The starting design was a 74-residue helical minibinder, set against the peptide methionine sulfoxide reductase MsrB from Bacteroidota. Its fourth helix lay across a site made largely of loops, with its first and third helices supporting it. Every structure and outcome described here came from a computational prediction, and nothing was measured in the laboratory.

The target sequence: MNEENKPSYYSHTDTSKIDVDDNELKKMLPANVYYVARQKGTERPFTSKFETSKEVGTYYCAVCGNPLFMSDTKFESGCGWPSFYEPISKTSVIYLRDTSLGMNRIEVECGRCHSHLGHVFEDGPPPTGLRYCINGVVLDFEKAQAAEKNYENEQ

The starting binder sequence: DEWIRRQLERFYEEFNRGGPEAAVRALFERLRAAGKLDREFEERVLELIASGPPSKREFARNVLEEYMAELASR

Structure prediction before any mutation:
Amino acid sequence: MNEENKPSYYSHTDTSKIDVDDNELKKMLPANVYYVARQKGTERPFTSKFETSKEVGTYYCAVCGNPLFMSDTKFESGCGWPSFYEPISKTSVIYLRDTSLGMNRIEVECGRCHSHLGHVFEDGPPPTGLRYCINGVVLDFEKAQAAEKNYENEQ
Amino acid sequence: DEWIRRQLERFYEEFNRGGPEAAVRALFERLRAAGKLDREFEERVLELIASGPPSKREFARNVLEEYMAELASR
Repeated sequence: MNEENKPSYYSHTDTSKIDVDDNELKKMLPANVYYVARQKGTERPFTSKFETSKEVGTYYCAVCGNPLFMSDTKFESGCGWPSFYEPISKTSVIYLRDTSLGMNRIEVECGRCHSHLGHVFEDGPPPTGLRYCINGVVLDFEKAQAAEKNYENEQ
Repeated sequence: DEWIRRQLERFYEEFNRGGPEAAVRALFERLRAAGKLDREFEERVLELIASGPPSKREFARNVLEEYMAELASR
């Protein structure tokens, strides 16, 4: 468990919706995470450590730990932000219409804590045709432990 | 915000009326003149438009929207 320093509401297994006070989140989260997750900011393109990552594992909401995406749905879109074609489950994300700046987009939020994650588009690859364009700063990644051990044993 | 919104409005008009590549290049010229164009981003988007099928124009528009939203948030 890599959750020793996480708040009590942080969980990879409890998918129940939660309502955490933004003032408390502002104190607990790094400023850039709070800006994106709670103020609907966007990180600069090509700055996420996850943008080109091919590590095998699971991506969780950095705010509440909710499972969001498996690495096997990640693809390199070239757009400058981490991209996935399918969330883990129906509880992973929720969708809201976004008409800011005269655009017409679909915002994607964490299904558990309602933190802003990014947007989804219909320009993605098979099998879903969807592209979830997600800010890397609101993702926590955990490696697939068994796959790593098998690779090390073969060396 | 208002400058970004006006650039998007003009981009949509040009995109819907003419060729998508021309509209993208015109927007990039305006962004460059304003000091708001990341060269790596420009290269990636132009490559996607030039090398992709016609469906890539929707992708390029969507990626530009992501970038313009990020610019507005700076």

Along the fourth helix, the binder's Phe59 and Asn62 met the target around Asp123, Glu66 sat among the target's Trp81, Phe121 and Cys133, and Glu70 formed a salt bridge with the target's Arg44. The first helix leaned on the target's Leu101 and Met103, and the third covered its Phe46. Each mutant carried one swap and was compared with the template, meaning the best design up to that point.

The first swap, p.Arg44Lys, changed the binder's own Arg44, which rested on the target's Phe46. It was predicted to be harmless but brought no gain, so the template stayed. Lysine lay against the same ring, suggesting that either long, positive side chain could provide this contact.

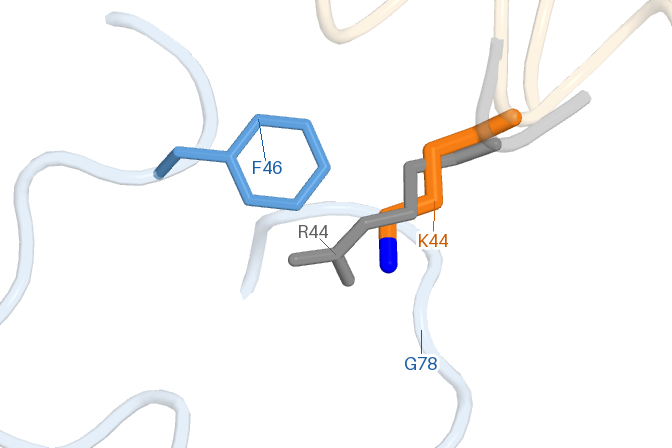
The swap p.Arg44Lys is shown with the old side chain in gray, the new one in orange, and the target's Phe46 and Gly78 in blue. Each close-up shows one of several predicted models, with close polar atoms joined by dashes; a bond that most other predictions lack is treated as absent in the text.

In p.Asn62Val, the binder gave up an asparagine that touched the target's Phe121 and hydrogen-bonded to its Asp123. This mutant was predicted to bind far worse. No reliable placement emerged for it, but valine's side chain cannot form that hydrogen bond, and its branched shape may also have suited the helix poorly.

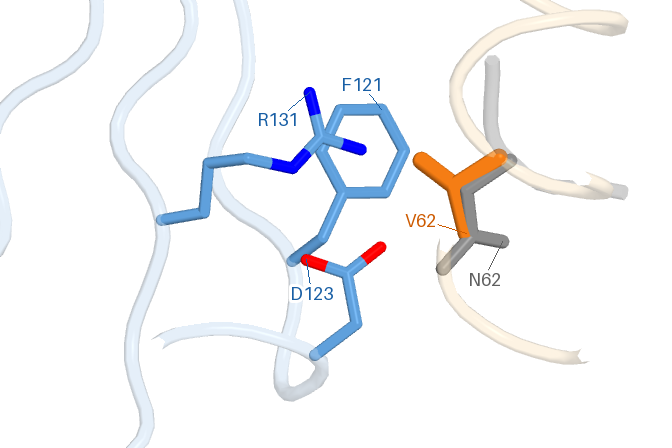
The p.Asn62Val mutant is laid onto the template's pose, beside the target's Phe121, Asp123 and Arg131.

On the third helix, p.Glu40Met replaced a glutamate lying against the target's Phe46. The calculation was indifferent to it. Methionine met the same ring, so neither the negative charge nor a greasier side chain seemed to matter much there.

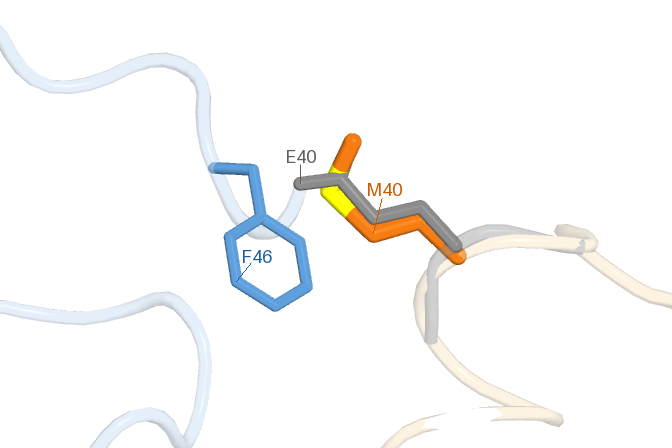
The swap p.Glu40Met appears next to the target's Phe46.

The swap p.Glu66Met changed the glutamate among the target's Trp81, Phe121 and Cys133. The modelled interface improved, and this mutant became the template. Methionine kept those neighbors and added the target's His119, while the binder's Phe41 reached Trp81. The binder's Glu70 lost touch with the target's Pro45, and its Ser73 lost a backbone hydrogen bond to the target's Tyr35. An uncharged, flexible side chain probably suited this aromatic pocket better than a carboxylate, which is costly to take out of water.

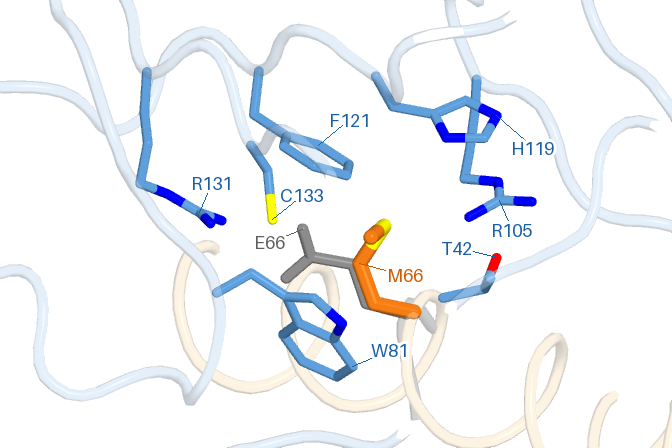
The swap p.Glu66Met is shown among target residues including Trp81, His119, Phe121 and Cys133.

That methionine, in contact with the target's Trp81, His119, Phe121 and Cys133, was then exchanged in p.Met66Arg. The result was computed to be strongly unfavorable. Arginine still lay in the pocket and even hydrogen-bonded to the target's His119 and Asn135, but those bonds apparently could not pay for burying a larger, charged group.

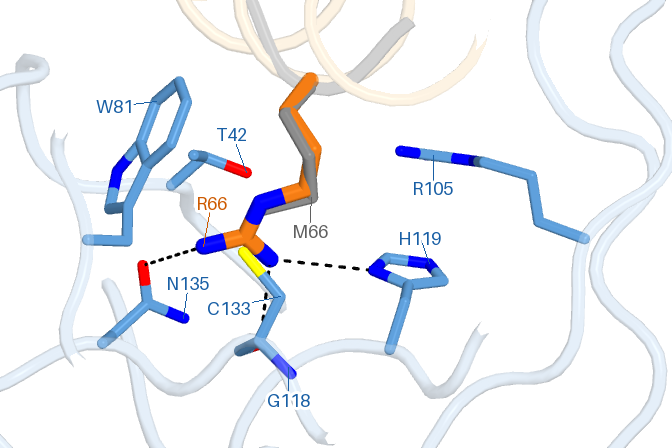
The swap p.Met66Arg is drawn with target residues including Trp81, His119, Cys133 and Asn135.

Next, p.Met68Glu altered a binder methionine that only grazed the target's Leu101. The calculation heavily disfavored it and could not settle on a bound arrangement. So faint a contact hardly explained the loss, though the methionine may have helped hold the binder's own helices together.

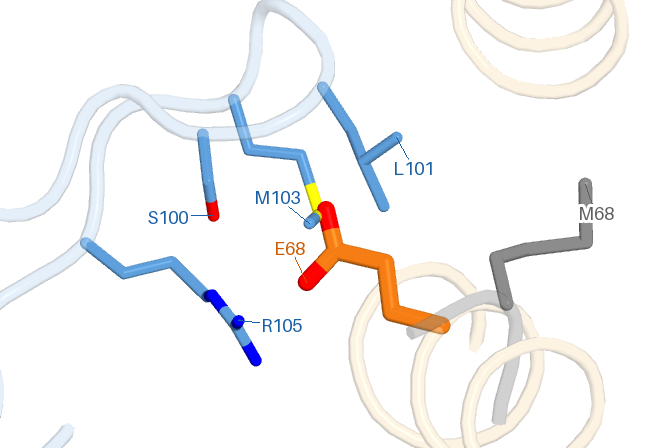
The p.Met68Glu mutant is overlaid on the template's pose near the target's Ser100, Leu101, Met103 and Arg105.

At the binder's tail, p.Arg74Gln removed a positive charge that sat close to another, the target's Arg44. The swap was predicted to be harmful. Glutamine made no consistent contact with the target. Relieving a repulsion might have been expected to help, and the contacts left this result unexplained.

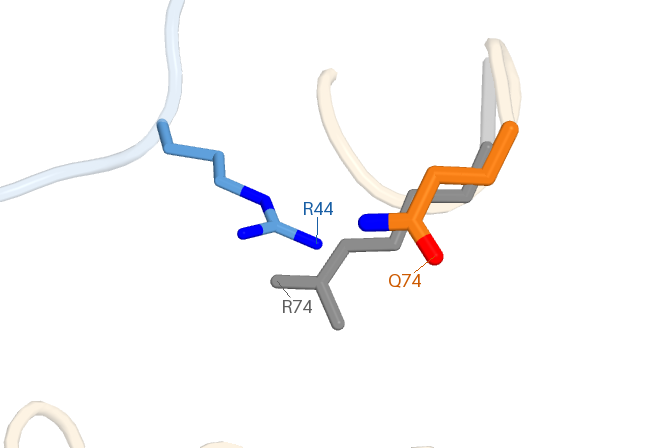
The swap p.Arg74Gln is shown with the target's Arg44.

With p.Glu65Gln, an amide replaced a binder carboxylate that lay against the target's Met103 and Arg105. Predicted binding was much worse, and the mutant had no dependable position on the target. Since the two side chains are nearly the same size, charge was the likely issue, perhaps through attraction to Arg105, although no salt bridge had been seen.

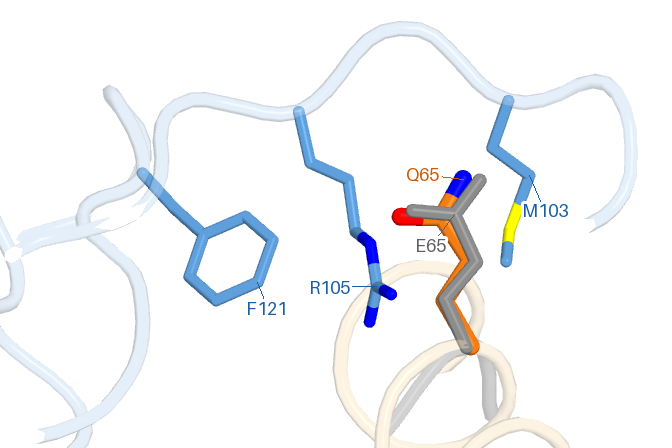
The swap p.Glu65Gln appears beside the target's Met103, Arg105 and Phe121.

The swap p.Met66Leu returned to the methionine enclosed by the target's Trp81, His119, Phe121 and Cys133. The modelled interface deteriorated sharply, leaving no trustworthy complex to inspect. Hydrophobicity alone was apparently insufficient, and leucine's fork may have fitted poorly where a slender chain could bend into place.

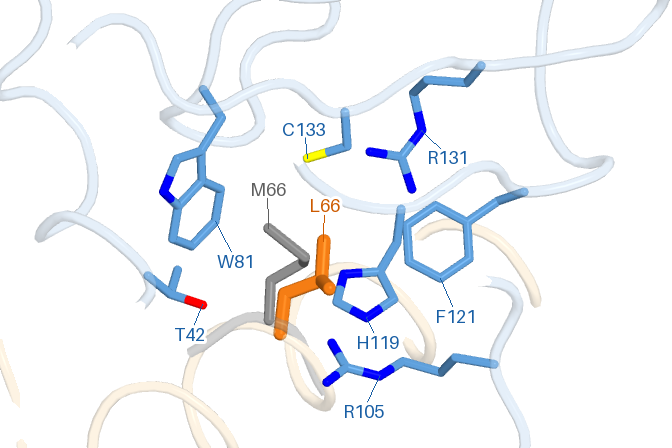
The p.Met66Leu mutant is laid onto the template's pose, among target residues including Trp81, His119, Phe121 and Cys133.

On the first helix, p.Ile4Arg replaced an isoleucine resting on the target's Leu101. This was predicted to be very harmful. The binder's placement became uncertain, plausibly because a long, charged side chain spoiled a hydrophobic contact or disturbed the binder's own fold.

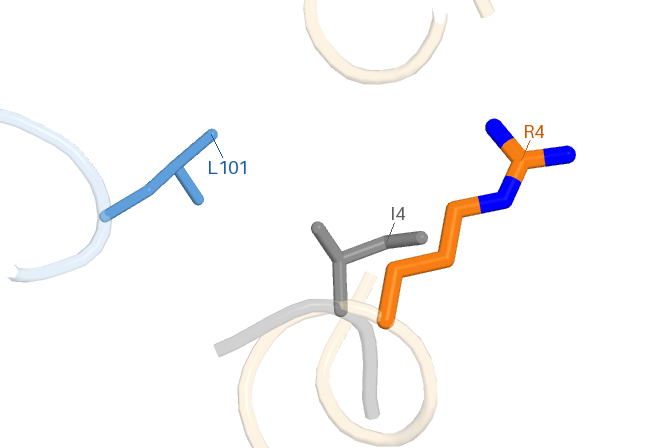
The p.Ile4Arg mutant is superimposed on the template's pose beside the target's Leu101.

Back on the fourth helix, p.Val63Ser changed a valine that touched the target's Cys79. The calculation favored it, and the template now carried both Ser63 and Met66. Serine stayed against Cys79 and hydrogen-bonded to the target's Arg131, which also gained a hydrogen bond with the backbone of the binder's Phe59. A small hydroxyl-bearing residue probably gave that arginine both room and a polar partner.

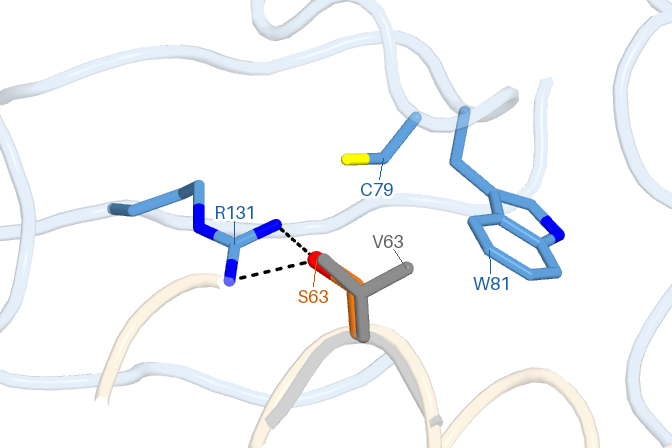
The swap p.Val63Ser is shown with the target's Cys79, Trp81 and Arg131.

In p.Met66Trp, tryptophan took the place of the methionine among the target's Trp81, His119, Phe121 and Cys133. The mutant was predicted to bind far worse. Tryptophan kept those contacts and also reached the target's Thr42, Gly118, Ile134 and Asn135, while the binder's Arg74 came off the target's Arg44. The wider reach likely reflected crowding of the pocket.

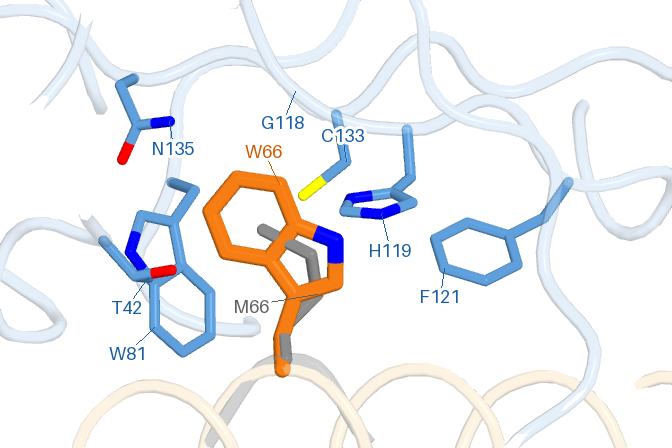
The swap p.Met66Trp is drawn with target residues including Trp81, His119, Phe121, Cys133 and Asn135.

The binder's glutamate beside the target's Phe46 was changed again in p.Glu40Gln. The swap was computed to be neutral and was not kept. Glutamine still touched Phe46, but the binder's Phe41 and Arg44 left that ring. This arginine moved its hydrogen bond from the backbone of the target's Gly78 to that of Ser77 and met Cys79, while the binder's Glu70 regained the target's Pro45. This edge seemed able to trade one set of contacts for another.

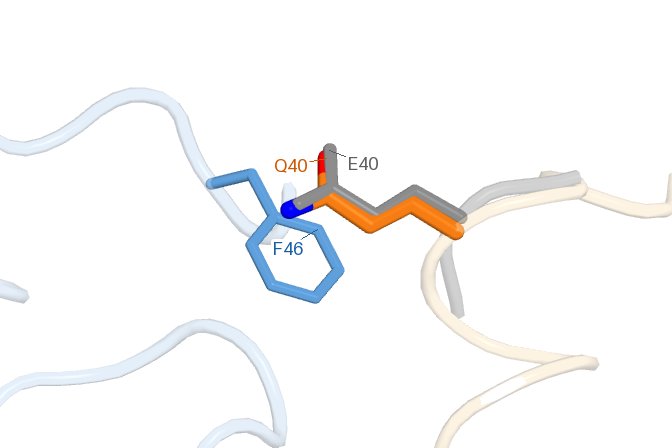
The swap p.Glu40Gln appears beside the target's Phe46.

The swap p.Phe59Arg replaced a binder residue that lay across the target's Ser77, Cys79, Asp123 and Arg131, with a backbone hydrogen bond to the last. It was predicted to be harmless, and the template was unchanged. Arginine lost Ser77, still touched the others and hydrogen-bonded to the backbone of Asp123, a gain perhaps offset by bringing its charge near Arg131. Elsewhere, the binder's Arg44 stopped resting on the target's Gly78, and its Arg74 on the target's Arg44.

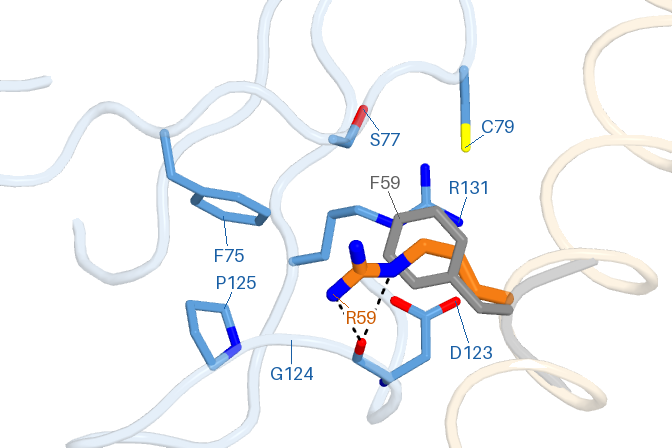
The swap p.Phe59Arg is shown among target residues including Ser77, Cys79, Asp123 and Arg131.

Then p.Asn62Ala shortened the asparagine that touched the target's Phe121 and bonded to its Asp123. The modelled interface deteriorated. Alanine kept the contact with Phe121 but lost the hydrogen bond. Taken with the earlier valine, this pointed to the bond with Asp123 as the asparagine's main contribution.

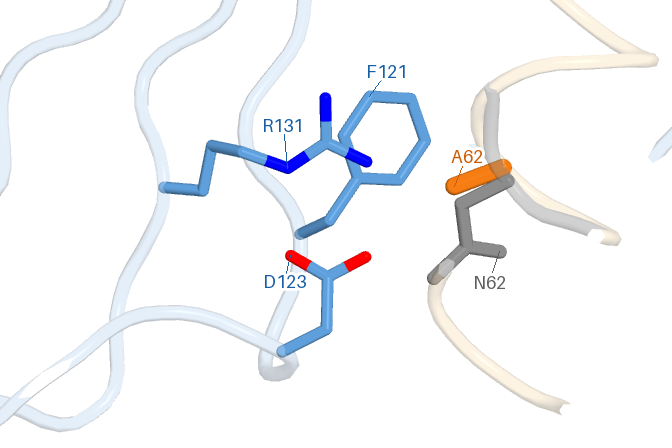
The swap p.Asn62Ala is drawn with the target's Phe121, Asp123 and Arg131.

With p.Ser63Ala, the hydroxyl was removed from the serine that touched the target's Cys79 and bonded to its Arg131. This was computed to be unfavorable. Alanine still met Cys79, but the hydrogen bonds to Arg131 from binder positions 63 and 59 both disappeared, and the binder's Arg44 left the target's Phe46. Serine's advantage over valine therefore seemed to involve its polarity as well as any benefit of being small.

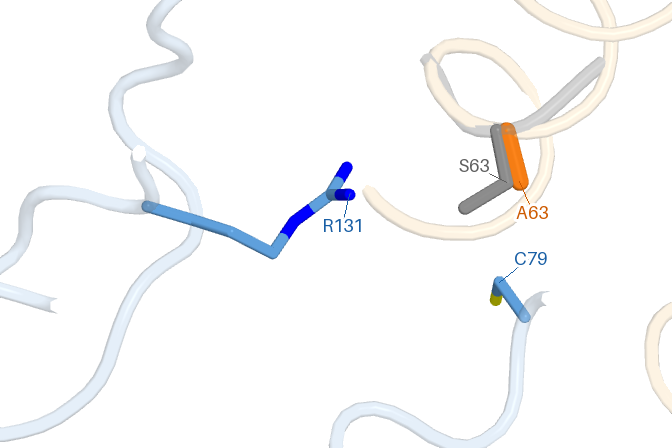
The swap p.Ser63Ala appears with the target's Cys79 and Arg131.

In p.Phe59Leu, leucine replaced the ring spanning the target's Ser77, Cys79, Asp123 and Arg131. The mutant was predicted to bind about as well and was not carried forward. Leucine touched only Asp123 and Arg131. Both hydrogen bonds to Arg131 went, including that from the binder's Ser63, as did the bond from the binder's Arg44 to the target's Gly78. The contacts did not explain this tolerance, which argued against treating the serine's bond as indispensable.

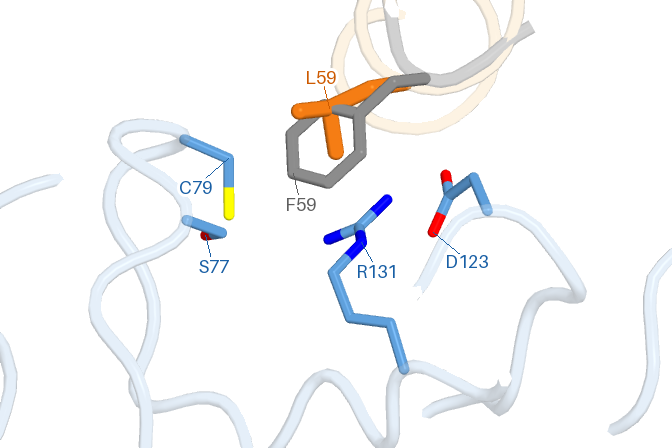
The swap p.Phe59Leu is shown with the target's Ser77, Cys79, Asp123 and Arg131.

The swap p.Ala69Leu enlarged a binder alanine that lightly brushed the target's Thr42, Leu101, Met103 and Arg105. It was disfavored by the calculation. Leucine settled against Met103 and the binder's Glu70 reached the target's Pro45, but the binder's Ser73 lost its hydrogen bond to the target's Tyr35, and its Arg74 slipped off the target's Arg44. The extra bulk may have nudged the end of the helix out of position.

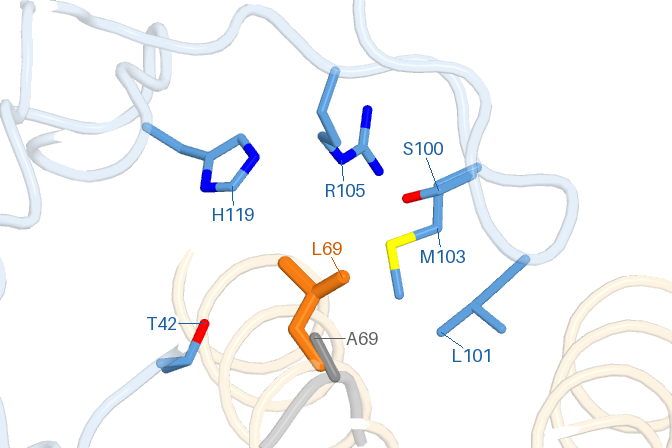
The swap p.Ala69Leu is drawn among target residues including Thr42, Leu101, Met103 and Arg105.

The best design overall thus carried p.Val63Ser and p.Glu66Met. It was predicted to bind far better than the starting design, and its interface was modelled with confidence.

The final binder sequence: DEWIRRQLERFYEEFNRGGPEAAVRALFERLRAAGKLDREFEERVLELIASGPPSKREFARNSLEMYMAELASR

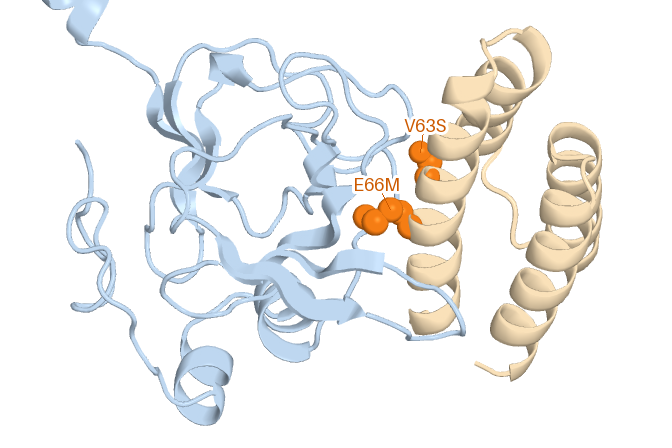
The whole final complex is shown with the target in pale blue, the binder in pale orange, and the side chains from p.Val63Ser and p.Glu66Met as orange spheres.

What the predictions favored against this target was a helix with closely matched side chains at its center. Binder position 66 did best with methionine in the pocket of the target's Trp81, His119, Phe121 and Cys133, where charged, branched and bulky alternatives all fared worse. Beside it, the calculation preferred small polar partners, with asparagine at 62 for the target's Asp123 and serine at 63 for its Arg131. It also favored keeping the binder's Glu65 near the target's Arg105, its hydrophobic Ile4 and Met68 near the target's Leu101 and, for unclear reasons, its Arg74. Binder positions 40, 44 and 59 tolerated the swaps tried and looked like the places with most freedom. The changes to avoid, by these predictions, were adding charge at 4, 66 or 68, removing it at 65 or 74, stripping the polar groups from 62 or 63, and adding bulk at 66 or 69.